Q: How does a small helical binder hold a surface where short nonpolar side chains and exposed backbone lie among acidic and basic groups? That is the problem posed by this site on an Hcp family type VI secretion system effector from Cupriavidus pauculus.

The target sequence is: MSNQDFFLKIDGVKGESQDKEFKDYIQVDGWGWSISQPVNIHEGTGGGAGKASASDLYIVHRIDSASATLMNLCTKGDAIGSAELVCRKAGGGGIAYLKLTMSEVIISHVSQQGGGSDFPTESFNLAFASIKQEYTPQTDKGAKGATITAEYDFKKNAEK

The starting binder, a 63-residue minibinder, is: SERLRREARKLRRKIRVHKLIAAKIEFFMENGVATDYDRRLYRQLQRFLRQFRRELREVERRL

The predicted pose of the binder on its target:
Amino acid sequence: MSNQDFFLKIDGVKGESQDKEFKDYIQVDGWGWSISQPVNIHEGTGGGAGKASASDLYIVHRIDSASATLMNLCTKGDAIGSAELVCRKAGGGGIAYLKLTMSEVIISHVSQQGGGSDFPTESFNLAFASIKQEYTPQTDKGAKGATITAEYDFKKNAEK
Amino acid sequence: SERLRREARKLRRKIRVHKLIAAKIEFFMENGVATDYDRRLYRQLQRFLRQFRRELREVERRL
């Protein structure tokens, strides 16, 4: 069904990926996050910029060798310097077109589920202080185009 | 001891990261955009901060 490869690296966590480029990453089945700003058309047209919020990054994967480490990080509240999610076209021959890099991270939630498929699954949340998005398109000739970057650093807003 | 100094550095890093994430959620709450999940996470962060600060004081006492 999916023709996408998603890989997640978390400092200090070893997953089971055997991919040539992303060995030992966690193989990710699903992920998501959001950033939103409530709109109040009549009361604060200029005030809306300071009200943005962001969710944690949500991850779904099969329970694997990383799972015990993730549970320990969550229960102990251990600090993680960096986590990186990579999205690539399936098969390993494509470019990594999307990269999300989170900094100053904790595992804020872990849940495990069995009985709904051939293998048990796990979901977990990454709470972070900042996140960077890098998108790399493919050019007309199939090479990597210029990378487009967006960065969100919520700790600067909190300092004020 | 070098072991105790490493433990103190680890605790200080835990405290710093928890404070940064808590401050982010405080910003969301201040602006009326925090979710129920955010509020639960905030309480979790505060419990860990209390724990880590106690542990750090004990480690520093032994240094």

A: It has to cover the nonpolar patches while giving the polar groups it buries partners in place of water. The binder brings two helices and a connecting loop to a site made of target strands, loops and helices. All structures and binding outcomes here are predictions from a modeled interface, not measurements. Each step is compared with the parent sequence, the best design up to that point.

Q: What does A23G do in the binder's first helix?

A: Predicted binding is unchanged. Ala23 has no lasting contact with the target, and glycine only grazes target Ala158, so the methyl group seems dispensable. The starting design remains the parent sequence.

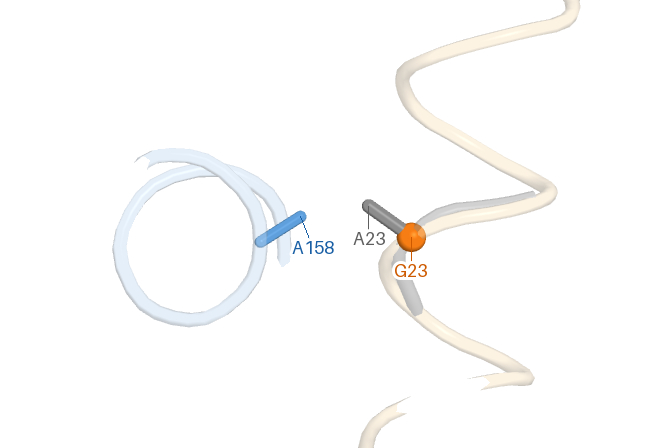
A23G beside target Ala158, with the old side chain in gray, the new in orange and target residues in blue. Dashes in these pictures mark polar contacts in a single prediction; some don't hold up in repeat predictions, and the text doesn't count them.

Q: What about V17Y/Q44D, one substitution in each helix?

A: Predicted binding is weaker, and the pair is dropped. Val17 rests against target Ala79 and Glu104; tyrosine keeps both and reaches Ile80. Aspartate gives up Gln44's faint contact with target Ser108. The ring may be too bulky or the new charge unwelcome, but the two cannot be separated.

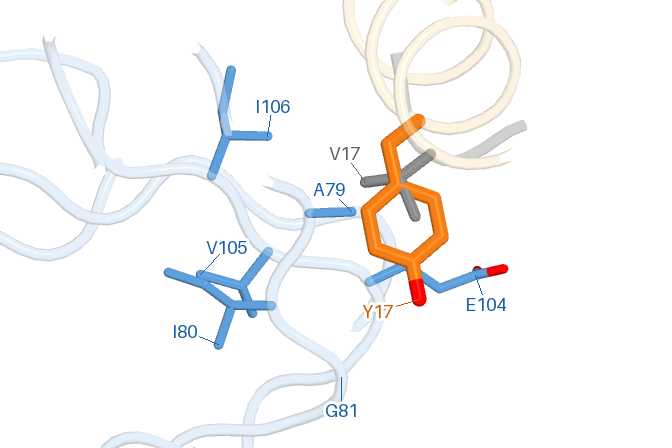
V17Y with target Ala79, Ile80 and Glu104.

Q: And Y37W/L41A, in the second helix?

A: Predicted binding is greatly reduced, and the variant has no reliable placement on the target. In the parent sequence, which stays, Tyr37 hydrogen-bonds to target Asp56, Ser108 and Asn125, while Leu41 lies against Ser108. Tryptophan lacks the hydroxyl and alanine covers less surface, so either could undo this polar patch.

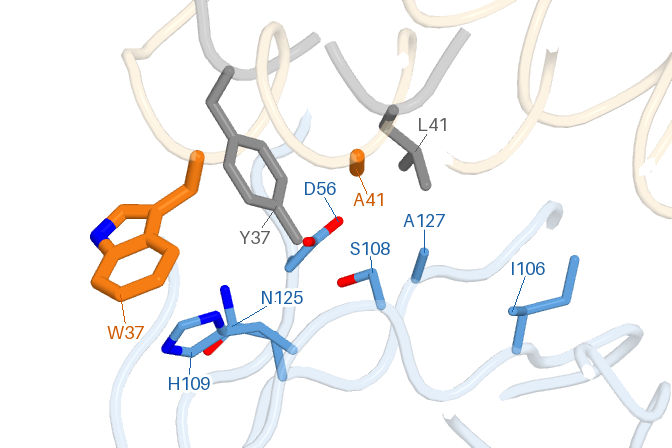
Y37W/L41A near target Asp56, Ser108 and Asn125.

Q: How does F27L/F48D fare?

A: It leaves predicted binding essentially unchanged and is not kept. Phe27 touches target Gly50, whereas leucine just brushes Phe154 and Asn157. Aspartate abandons Phe48's contacts with target Thr75, Lys76 and Gly77, and binder Phe52 leaves Gly77 too. A new hydrogen bond from binder Lys14 to the backbone of target Lys76 may compensate.

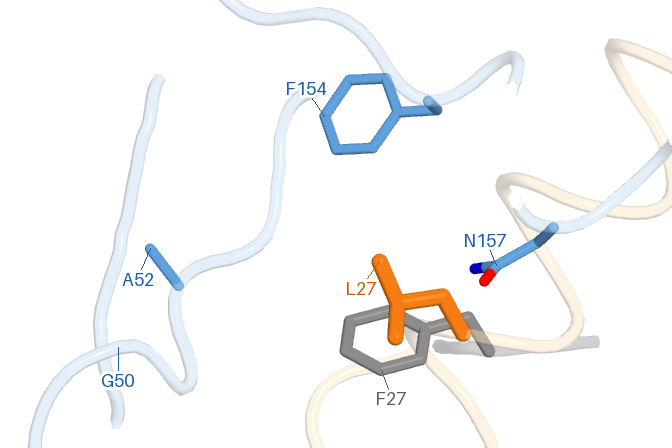
F27L with target Gly50, Phe154 and Asn157.

Q: What comes of V17I/L20V, which stays aliphatic at both positions?

A: Predicted binding is much weaker, so the parent sequence stands. Ile17 meets target Ala79 and Glu104 just as valine does. Leu20, though, nestles against target Glu104, Ala129 and Lys155, and the shorter valine makes only glancing contacts. Lost reach at position 20 is the likelier cause, although it is not isolated.

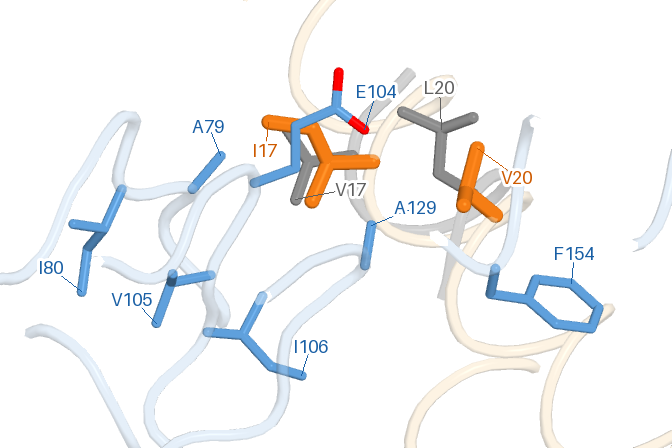
V17I/L20V among target Ala79, Glu104, Ala129 and Phe154.

Q: Does R43Q matter?

A: Predicted binding is about the same. Neither arginine nor glutamine at this second-helix position engages the target, which probably explains why the charge can go. The substitution is not adopted.

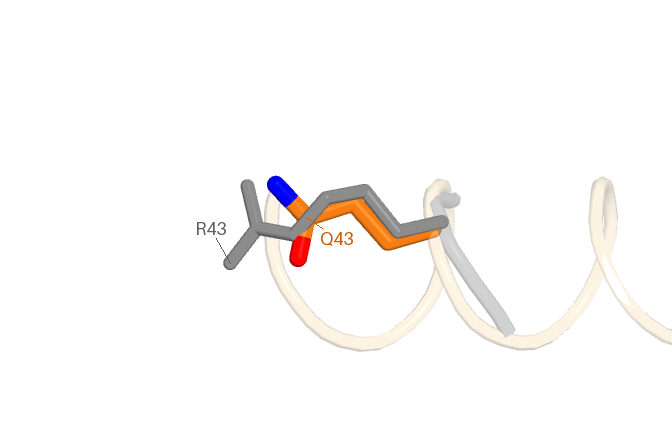
R43Q, with no target residue near enough to be drawn.

Q: What happens with L41M?

A: Predicted binding is sharply reduced, and leucine stays. Methionine keeps the contact with target Ser108 and adds Ala127, but binder Tyr37 no longer lies against target Asp56, and binder Ile21 loses target Phe128. The longer, flexible chain seems to gain its contact by unsettling its neighbors.

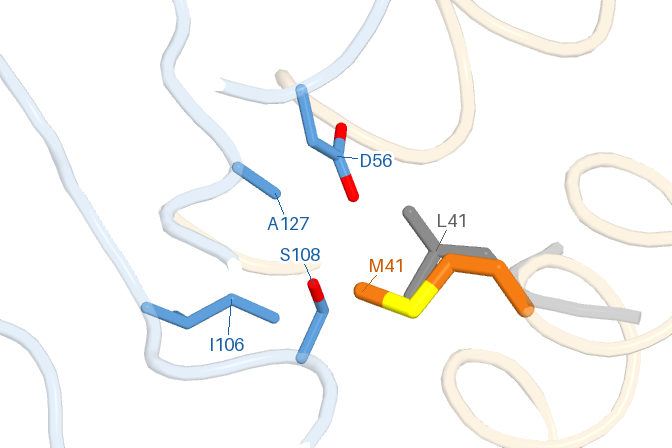
L41M with target Asp56, Ser108 and Ala127.

Q: And R16H/I21M, in the first helix?

A: This pair makes predicted binding weaker and is set aside. Histidine, shorter and mostly neutral, loses Arg16's salt bridge to target Glu104. Methionine keeps Ile21's contacts with target Ala127 and Phe128 but trades Ile106 for Ala129. Either the lost ion pair or the shifted packing could be responsible.

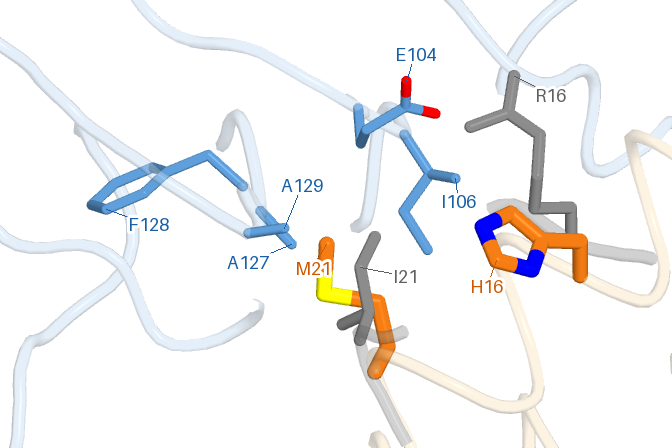
R16H/I21M with target Glu104, Ile106, Ala127 and Phe128.

Q: What does the charge reversal R13E do?

A: Predicted binding is improved, and this variant becomes the parent sequence. Arg13 leans on target Ala79; glutamate loses that contact and sits near target Glu104, a like charge. Binder Ala23 now meets target Ala158, but the contacts do not really explain the gain. Conceivably, glutamate steadies a helix crowded with arginine and lysine.

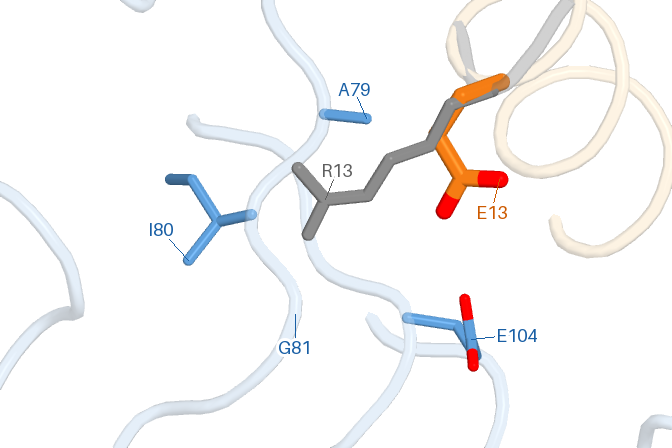
R13E near target Ala79 and Glu104.

Q: On that background, how does R16Y/L20A do?

A: Predicted binding is far weaker, and neither substitution is kept. Tyrosine lies against target Glu104 but cannot form arginine's salt bridge. Leu20 spans target Glu104, Ala129, Lys155 and now Ala158, while alanine scarcely reaches Ala129 and Lys155. Both variants that shorten residue 20 suffer badly, though each carries another change.

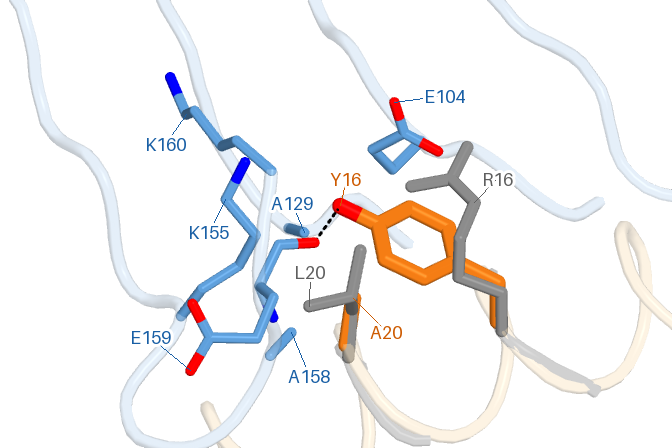
R16Y/L20A with target Glu104, Ala129, Lys155 and Ala158.

Q: What about H18L?

A: With leucine, predicted binding is reduced, so histidine stays. His18 fits against target Gly77 and Ile106, which leucine only skims. Binder Lys14 also loses its close packing with target Asp78, although binder Ile21 gains target Val105. A flat, polar ring may suit the exposed backbone of this loop better than a branched hydrocarbon.

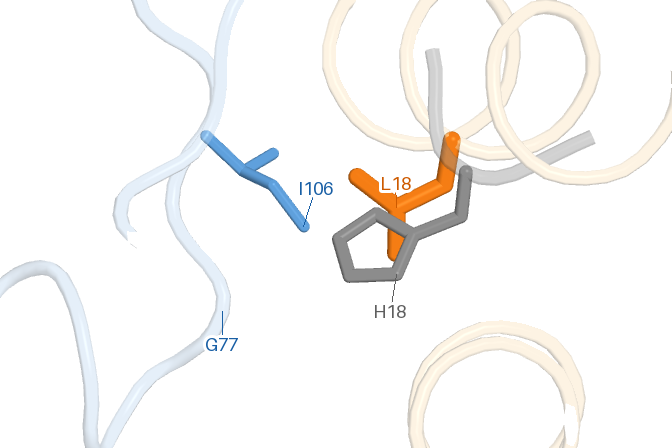
H18L beside target Gly77 and Ile106.

Q: What is the result of K14A/L41F?

A: Predicted binding is weaker, and the parent sequence holds. Alanine forfeits Lys14's salt bridge with target Asp78. Phenylalanine, like methionine earlier, touches target Ala127 as well as Ser108. New contacts elsewhere, including a hydrogen bond from binder His18 to the backbone of target Gly77, evidently fall short. The blame cannot be assigned to one substitution.

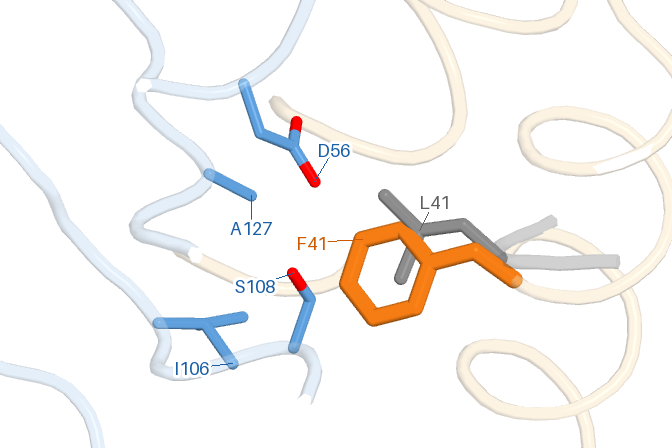
L41F with target Ser108 and Ala127.

Q: And L20M/F48H?

A: Predicted binding is reduced, and the pair is discarded. Methionine retains leucine's target partners and adds Glu159. Histidine loses Phe48's hold on target Thr75, Lys76 and Gly77, and the neighboring contacts shift as they do with Asp48. Since that earlier variant holds level, suspicion falls on the more flexible Met20, but this is only an inference.

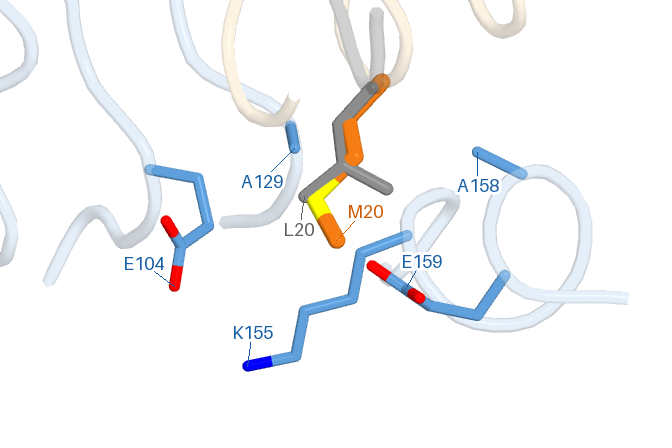
L20M with target Glu104, Ala129, Lys155 and Glu159.

Q: How does F27I/F48E turn out?

A: Predicted binding is drastically weaker, with no trustworthy bound arrangement, so both phenylalanines stay. The substitutions remove Phe27's ring from target Gly50 and Asn157, and Phe48's from Thr75, Lys76 and Gly77. The similar F27L/F48D is tolerated in the earlier parent sequence, and the contacts do not explain the difference.

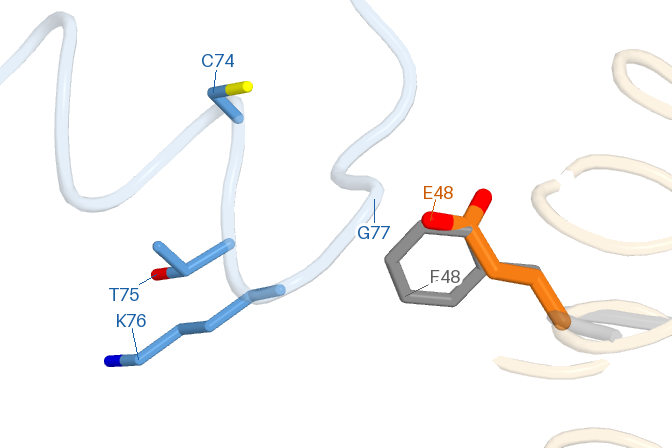
F48E, laid onto the parent's pose, with target Thr75, Lys76 and Gly77.

Q: What does V17A do?

A: It gives weaker predicted binding and is not carried forward. Valine sits snugly against target Ala79 and Glu104, while alanine makes only slight contact with them and Ile106. Because this substitution comes alone, it suggests that valine's extra bulk fills useful space.

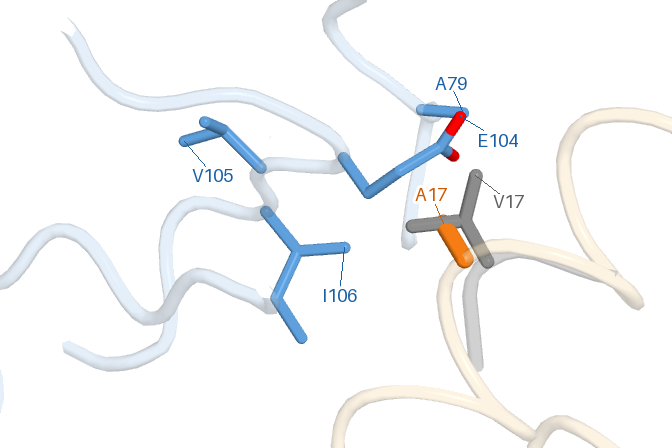
V17A with target Ala79, Glu104 and Ile106.

Q: What about V33T, in the binder's loop?

A: Predicted binding is effectively unchanged, and valine is retained. Val33 touches target Pro38 and Ser53; threonine keeps only Pro38. The two have nearly the same shape, and this spot appears to tolerate a hydroxyl.

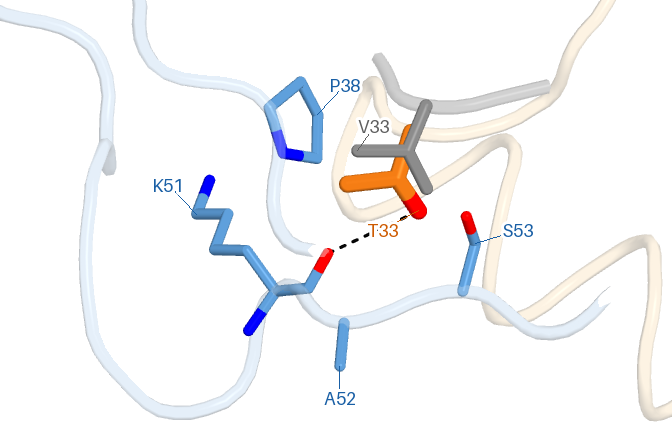
V33T near target Pro38 and Ser53.

Q: And L20F?

A: Predicted binding is reduced, so Leu20 stays. Phenylalanine still meets target Ala129 and Lys155 but loses Glu104 and Ala158. A rigid, flat ring apparently follows this surface less well than leucine's branched tip, despite being larger.

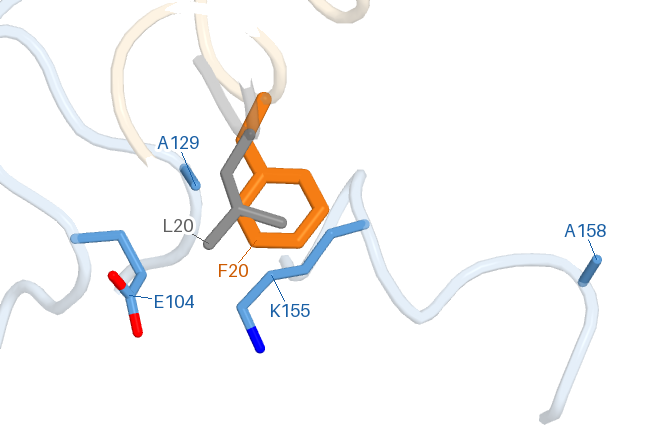
L20F among target Glu104, Ala129, Lys155 and Ala158.

Q: What comes of A23G/L45V?

A: Predicted binding is stronger, and both substitutions enter the parent sequence. Ala23's contact with target Ala158 becomes a light touch on Asn157 and Ala158. Val45, in the second helix, grazes target Ile106 just as leucine does, and binder Phe27 leaves target Gly50. These contacts offer no clear reason for the gain. Smaller side chains may let the helices settle differently, but A23G alone is neutral in the starting design and L45V is never isolated.

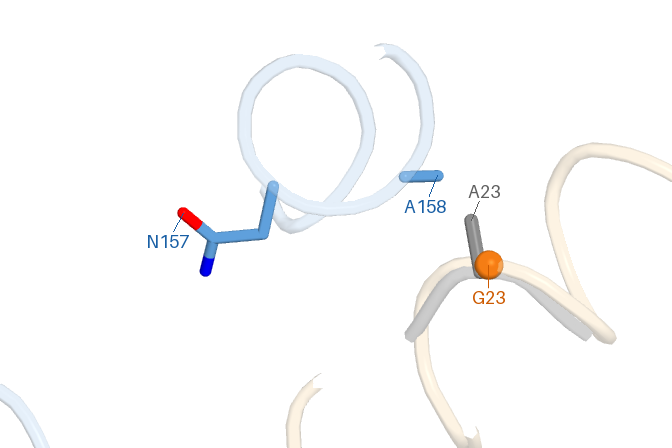
A23G beside target Asn157 and Ala158.

Q: Which design is best overall?

A: The one carrying R13E/A23G/L45V. Its predicted binding is much stronger than the starting design's, and its interface is modeled with confidence, now including a salt bridge from binder Lys10 to target Asp78.

Its sequence is: SERLRREARKLREKIRVHKLIAGKIEFFMENGVATDYDRRLYRQVQRFLRQFRRELREVERRL

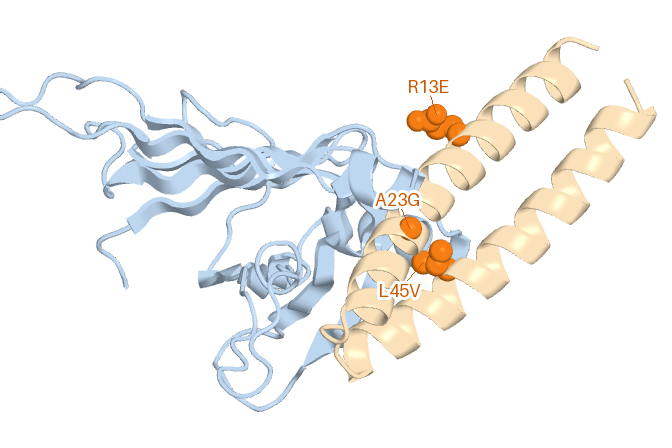
The final complex, with the target in pale blue, the binder in pale orange and side chains that differ from the start as orange spheres.

Q: So what does this target want from a binder?

A: The predictions favor medium-sized, closely fitted side chains along the first helix: Val17 against target Ala79 and Glu104, His18 against Gly77 and Ile106, and Leu20 against Glu104, Ala129 and Lys155. In the second helix they favor Leu41 over target Ser108. Single substitutions support each of these choices.

Evidence from paired changes also favors Ile21 on the target's nonpolar strand residues, Tyr37 with its hydroxyl among target Asp56, Ser108 and Asn125, and positive Lys14 and Arg16 facing target Asp78 and Glu104. Binder Lys24, hydrogen-bonded to the backbone of target Phe128, and binder Phe28, against target Ser53 and Phe154, are part of the modeled interface but untested.

Binder positions 33 and 43 accept the polar substitutions tried, while the rings at 27 and 48 are replaceable in one combination and not in another. Glu13 is favored, as are Gly23 and Val45 together, for reasons the contacts leave open. The predictions argue against shrinking residue 17 or 20, putting a ring at 20, leucine at 18 or methionine at 41, and giving up the salt bridges. Reaching an extra target residue counts for little in these models when the existing fit is disturbed.